User: Which surface of the immunity protein Imm1, from Micromonosporaceae, does this nanobody cover?

Target: MTLWLCDYHGHPYALSDPEEAGRRFDEQVRAVMPHGGRGQTLTVGPAGQPVLRVDVDIDADRAAVRWLPDNSYATTPEAADTGITVYESADVGLVEIPTALVGLDTATARGLVMEYVATAQRPAGVSWIRQA

Starting nanobody: QVQLQESGGGLVQAGGSLRLSCTTSGLDLNYYFASWFRQAPGEEREFVGAITWSDGITDYADSVKGRFTISRDNAKNTFYLQMNSLKTEDTAVYYCAALRFIPSPLRERLNYWGQGTQVTVSS

Co-folded model of the target and the binder:
Amino acid sequence: MTLWLCDYHGHPYALSDPEEAGRRFDEQVRAVMPHGGRGQTLTVGPAGQPVLRVDVDIDADRAAVRWLPDNSYATTPEAADTGITVYESADVGLVEIPTALVGLDTATARGLVMEYVATAQRPAGVSWIRQA
Amino acid sequence: QVQLQESGGGLVQAGGSLRLSCTTSGLDLNYYFASWFRQAPGEEREFVGAITWSDGITDYADSVKGRFTISRDNAKNTFYLQMNSLKTEDTAVYYCAALRFIPSPLRERLNYWGQGTQVTVSS
């Protein structure tokens, strides 16, 4: 079963292994979004069944990572001091991601994507909090 | 109105072939995986395969690889499931679906499903 990374346009990229996932992530987070910034939403998962949502702004070096099956988000002990704005998709546009969800830096978000692709399981290296 | 309509189901003998069609309207398939699922009696619905509309890239469940092929006709907004070398365990209700690439937790996002078509494979 193929895993896919999908960008804000809904364009799917097949991920063959964790290292390809890391390379695709690096290329994608550098893309300039239609609003002129680099904040964007990516999803990762099987065809038509995304399980990992990444909201990331490489310029702010901040990310939110959500596990969609149970609507939980990844946290770390480090507190974020601001939210981020992301271009979610062509039909939604800009979305504000609140500070409470933005608990990761870009490198940590990248690592969670690679771990998901390696294991097909929710990454274990962080704490997860269910959203109410 | 978004509509997905399956056709082509029926009774076929083991080893035979059958082609299902899914005709869509009211939907820009470029934002979706055009997908096939099936559900046998007493079982959970299972993924059969999908095709990306713009690039034509396909993915299949291991149980059907090499026997089933998904294709599309952009001009007709229709995608197909060609089922070859059918086995009795392929007996199920087959559903087509348009599954969204990017979910939006800030607003309701609808995946769309057909009503299902019965495929029965007899020995």

Reply: It covers a patch of strands and loops, including target Thr2, Trp4, Pro12, Thr43, Gly48 and Asp91. Both chains are numbered sequentially, without an antibody scheme. Every structure and change in binding here is predicted, not measured.

User: In the first trial, does binding survive the nanobody substitutions Asp55→Glu, Ile102→Leu and Leu110→Tyr?

Reply: Yes, and it is predicted to improve. Glu55 in CDR2 reaches target Pro12, and Tyr110 in CDR3 rests against target Asp91, where neither predecessor has a steady contact. Ile102 lies against target Tyr8 and Thr43, whereas Leu102 only grazes the surface. The pose also shifts, so no single substitution can take the credit. All three enter the running best.

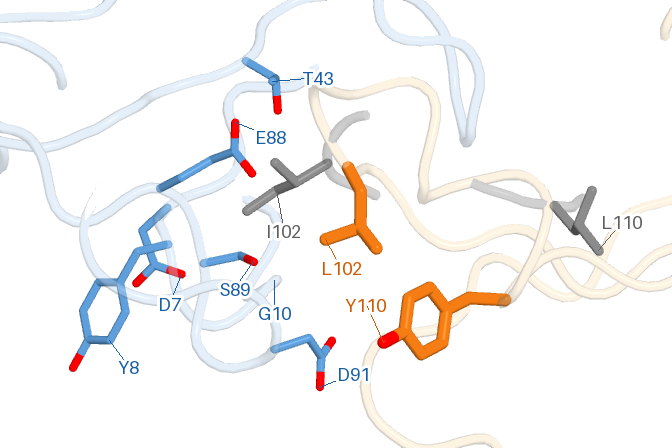
Ile102→Leu and Leu110→Tyr near target Tyr8, Thr43 and Asp91, with old side chains gray, new ones orange and target residues blue. Throughout, dashed lines are the polar contacts of just the one model drawn; the text counts only contacts that most of the models share.

User: Say what Phe101→Asn does to the interaction.

Reply: It tightens the predicted interaction greatly. This CDR3 phenylalanine lies against target Trp4, Cys6 and much of the stretch from Thr43 to Pro50. Asparagine covers less, but hydrogen-bonds to the backbone of target Pro46 and Gly48. A small amide probably suits that loop's exposed backbone better than a nonpolar ring does. Asn101 is carried forward.

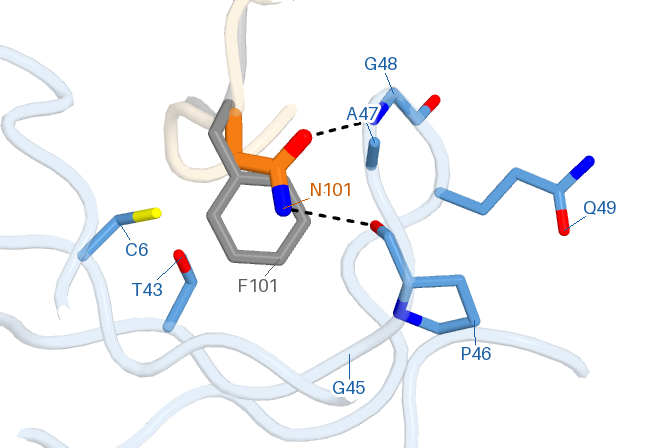
Phe101→Asn beside target Cys6, Pro46 and Gly48.

User: Is Tyr31→His likely to strengthen binding?

Reply: Yes, it is predicted to. Both rings at this CDR1 position sit against target His9 and His11, but histidine adds a hydrogen bond to His11, which plausibly explains the gain. His31 joins the running best.

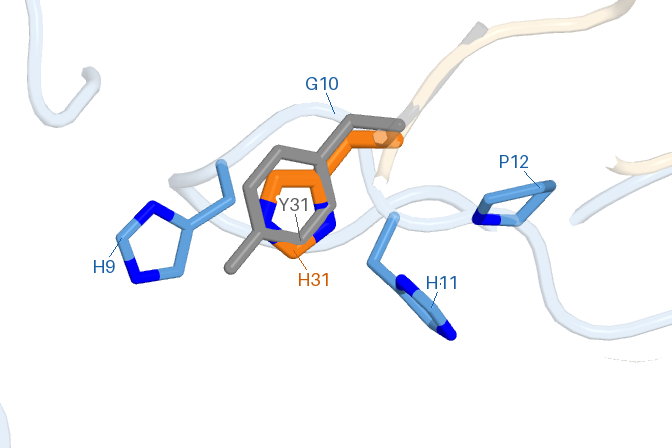
Tyr31→His beside target His9 and His11.

User: Does Asp59→Glu favour binding or disfavour it?

Reply: Disfavours it, in the prediction. Asp59 in CDR2 touches target Met1 and hydrogen-bonds to both the backbone and side chain of target Thr2. Glutamate keeps those bonds but leaves Met1, and nanobody His31 no longer rests on target His11. With the charge unchanged, the extra length seems to be the cost. Asp59 stays.

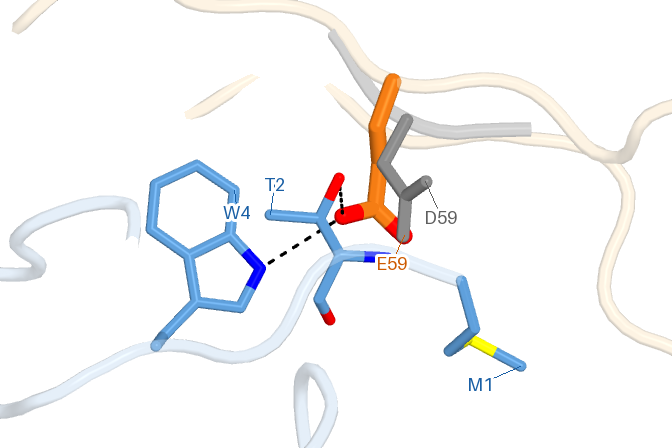
Asp59→Glu beside target Met1 and Thr2.

User: Does binding survive Glu55→Asp, Asp59→Asn and Leu102→Phe intact?

Reply: No, it is predicted to weaken sharply, and the set is dropped. In the running best, Glu55 hydrogen-bonds to target His11, Asp59 holds target Thr2, and Leu102 skims the surface. The variant shortens the first, neutralises the second and enlarges the third. Its placement is too uncertain to read new contacts or single out a cause.

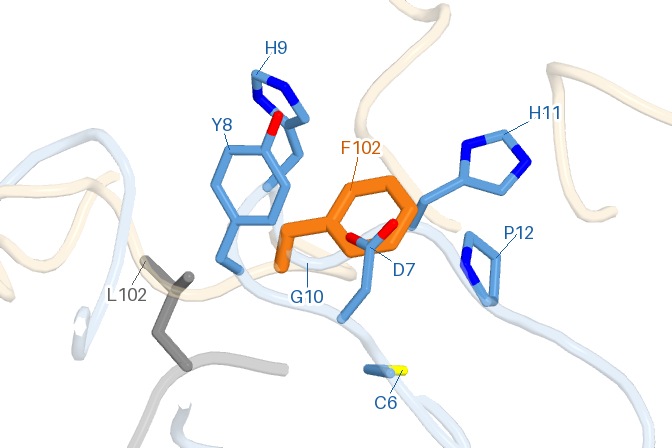
Leu102→Phe near target Tyr8, His9 and Gly10, with the variant laid onto the earlier design's pose.

User: Say what Glu55→Thr alone does to the interaction.

Reply: It loosens the modelled interaction considerably. Threonine only brushes target His11, giving up glutamate's hydrogen bond, and nanobody His31 also stops resting on that ring. The long acidic side chain appears to supply the reach needed here, so Glu55 remains.

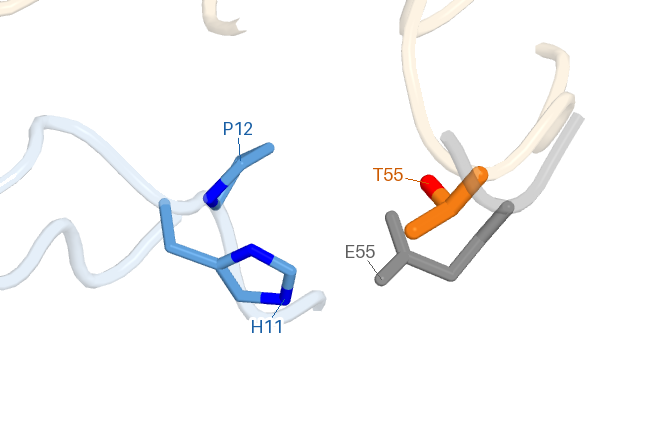
Glu55→Thr near target His11 and Pro12.

User: Are Ser54→Tyr, Leu102→Lys and Pro103→Gln together likely to strengthen binding?

Reply: No, they are predicted to weaken it greatly. Tyr54 in CDR2 settles against target His11, which serine hardly reaches, and Lys102 gains a salt bridge to target Asp91. However, Pro103 contacts target Thr41, Thr43, Arg53 and Glu88, while glutamine keeps only Thr43 and Glu88. Losing proline's fit and rigidity might outweigh the additions, but this trial cannot separate them. None is kept.

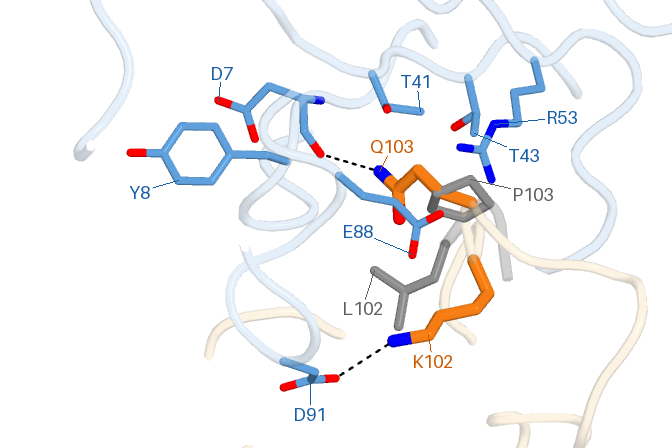
Pro103→Gln and Leu102→Lys near target Thr43, Arg53, Glu88 and Asp91.

User: Does His31→Ser favour binding or disfavour it?

Reply: It is expected to disfavour it. Serine hydrogen-bonds to the backbone of target His9, but gives up the ring contacts with target His9 and His11 and the bond to His11. Tyrosine offers the ring and serine a bond; histidine probably beats them by offering both, and it stays.

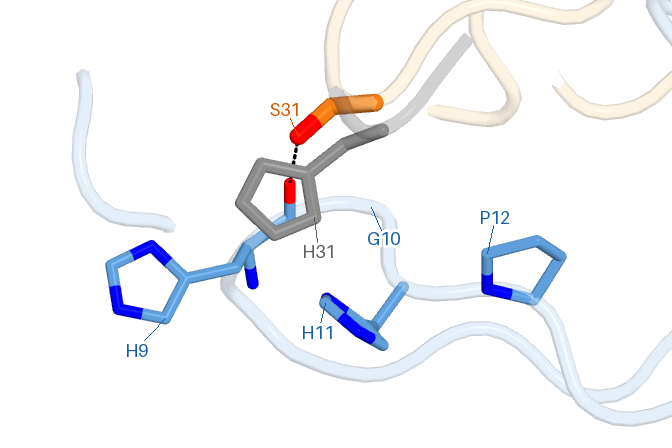
His31→Ser beside target His9 and His11.

User: Does binding survive Ala50→Met, Thr52→Asp and Tyr110→His intact?

Reply: No, predicted binding falls steeply. In CDR2, Met50 reaches target Trp4 and Ala47, where alanine has no steady contact. Thr52 lies against target Trp4 and Pro12, but aspartate keeps only Trp4. His110 stays against target Asp91 and adds a hydrogen bond. A charge beside nonpolar Trp4 could be costly, though the blame cannot be assigned. The running best is unchanged.

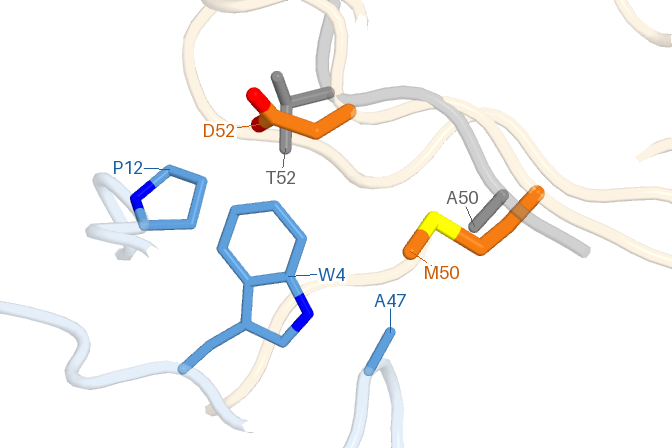
Thr52→Asp and Ala50→Met near target Trp4, Pro12 and Ala47.

User: Say what Tyr110→Trp does to the interaction.

Reply: It loosens it, by prediction. Tyrosine rests on target Asp91, whereas tryptophan scarcely meets it, and nanobody His31 loses its packing against target His11. The bulkier ring may unsettle the fit, so Tyr110 is retained.

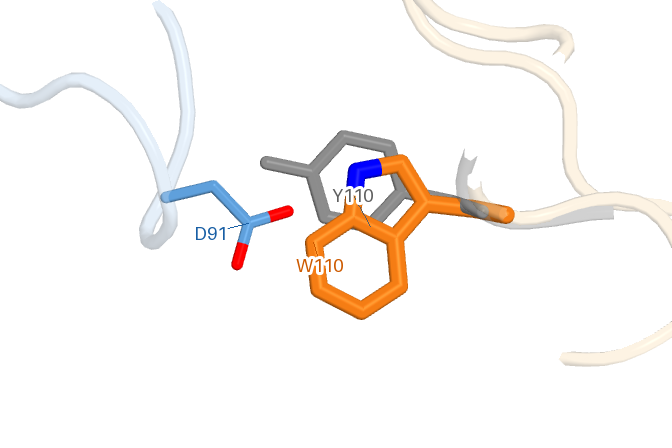
Tyr110→Trp near target Asp91.

User: Are Phe33→Tyr, Asp59→Val and Asn101→Phe likely to strengthen binding?

Reply: No, predicted binding is far weaker, with no reliable placement to inspect. Phe33 in CDR1 normally lies against target Trp4, Cys6, Pro12 and Ala47, a largely nonpolar patch that may not welcome a hydroxyl. The other substitutions remove side chains that hydrogen-bond to target Thr2 and to the loop around target Gly48. Any could contribute, and all are discarded.

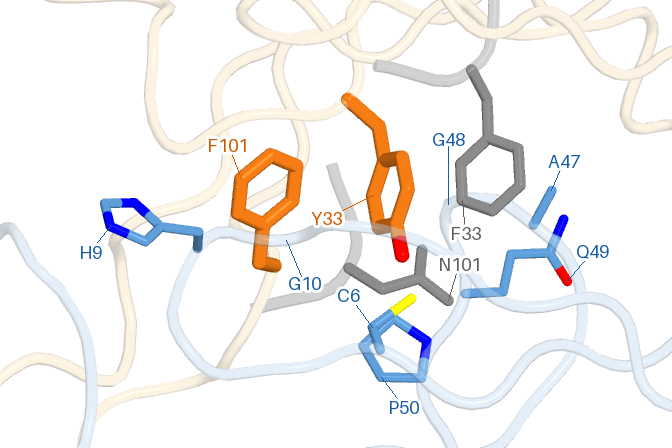
Asn101→Phe and Phe33→Tyr near target Cys6, Ala47 and Gly48.

User: Does Tyr110→Ile favour binding or disfavour it?

Reply: Neither, the prediction suggests. Isoleucine makes only faint contact with target Asp91, while nanobody Arg100 and Leu102 gain contact with target Gly10. Tyrosine's packing thus looks dispensable, and losing it is unlikely to explain the tryptophan result by itself. With no clear gain, Tyr110 stays.

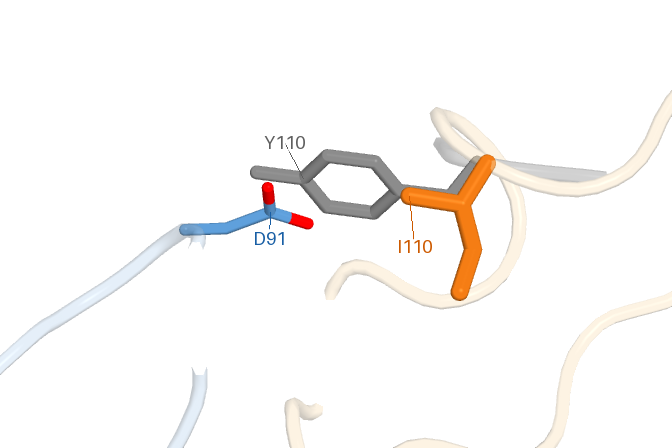
Tyr110→Ile near target Asp91.

User: Does binding survive Asn30→Thr intact?

Reply: Yes, it is predicted to hold about level. Asn30 in CDR1 just brushes target His11, and threonine has no steady contact, so there seems little to lose. The running best keeps Asn30.

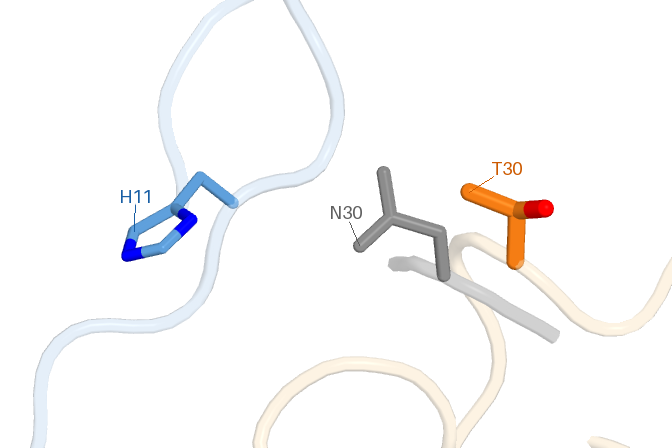
Asn30→Thr near target His11.

User: Say what Arg100→Leu does to the interaction.

Reply: It loosens the predicted interaction greatly. This CDR3 arginine forms a salt bridge with target Asp91 and a hydrogen bond to the backbone of target His9. Leucine can make neither and has no lasting contact. Next door, nanobody Asn101 loses its backbone bonds to target Pro46 and Gly48, so arginine may also help position the loop. It is retained.

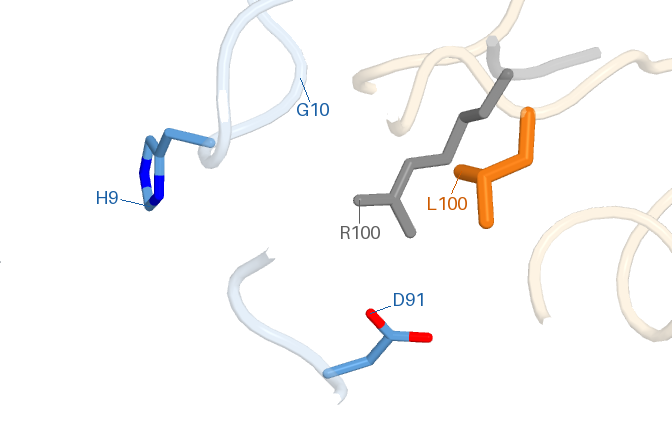
Arg100→Leu near target His9 and Asp91.

User: Are Asp59→Met, Arg100→Lys and Leu102→Tyr likely to strengthen binding?

Reply: No, they are expected to weaken it greatly. Met59 trades the bonds to target Thr2 for contact with target Trp4 and Pro12. Lys100 keeps the salt bridge to target Asp91 but not the bond to target His9. Tyr102 lies closer than leucine and hydrogen-bonds to Asp91. The pose shifts too, so the lost bonds are only suspects. Nothing is carried forward.

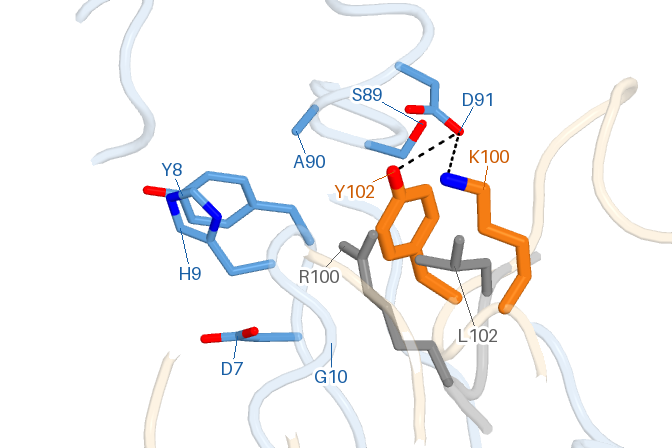
Leu102→Tyr and Arg100→Lys near target His9, Ser89 and Asp91.

User: Does Asp59→Lys favour binding or disfavour it?

Reply: It strongly disfavours predicted binding. Lysine lies against target Thr2 and Trp4 but loses the hydrogen bonds to Thr2, and nanobody framework residue Phe47 parts from target Met1. Together with the milder loss from glutamate, this suggests the site prefers a short, acidic hydrogen-bond acceptor. Asp59 stays.

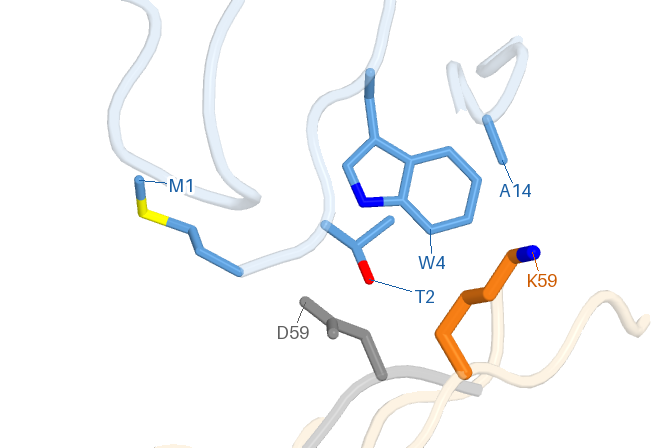
Asp59→Lys near target Met1, Thr2 and Trp4.

User: Which design is best overall, and what does this target want from a binder?

Reply: The best carries Tyr31→His, Asp55→Glu, Phe101→Asn, Ile102→Leu and Leu110→Tyr. It is predicted to bind far better than the start, with a confidently modelled interface.

Final nanobody: QVQLQESGGGLVQAGGSLRLSCTTSGLDLNHYFASWFRQAPGEEREFVGAITWSEGITDYADSVKGRFTISRDNAKNTFYLQMNSLKTEDTAVYYCAALRNLPSPLRERYNYWGQGTQVTVSS

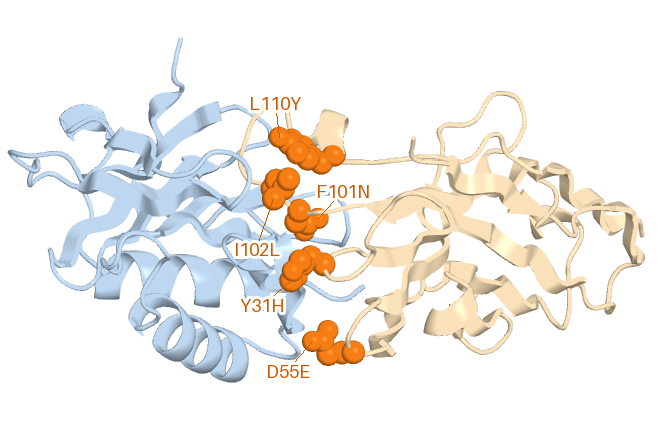
The whole final complex, with the target pale blue, the nanobody pale orange and side chains that differ from the start as orange spheres.

The predictions favour well-placed polar side chains around a nonpolar patch. On the nanobody, that means a small amide at 101 for the backbone of target Pro46 to Gln49, and arginine at 100 to link target His9 and Asp91. Histidine at 31 and glutamate at 55 engage target His11, while a short acid at 59 holds target Thr2.

Nanobody Phe33, Thr52 and Ile57 cover target Trp4, and Pro103 sits against target Thr43, though none is tested alone. Position 30 tolerates threonine, and 110 isoleucine.

The predictions argue against a longer or positive side chain at 59, threonine at 55, serine at 31, leucine at 100, phenylalanine at 101 and tryptophan at 110. They also give little reason to add new contacts at the expense of these hydrogen bonds.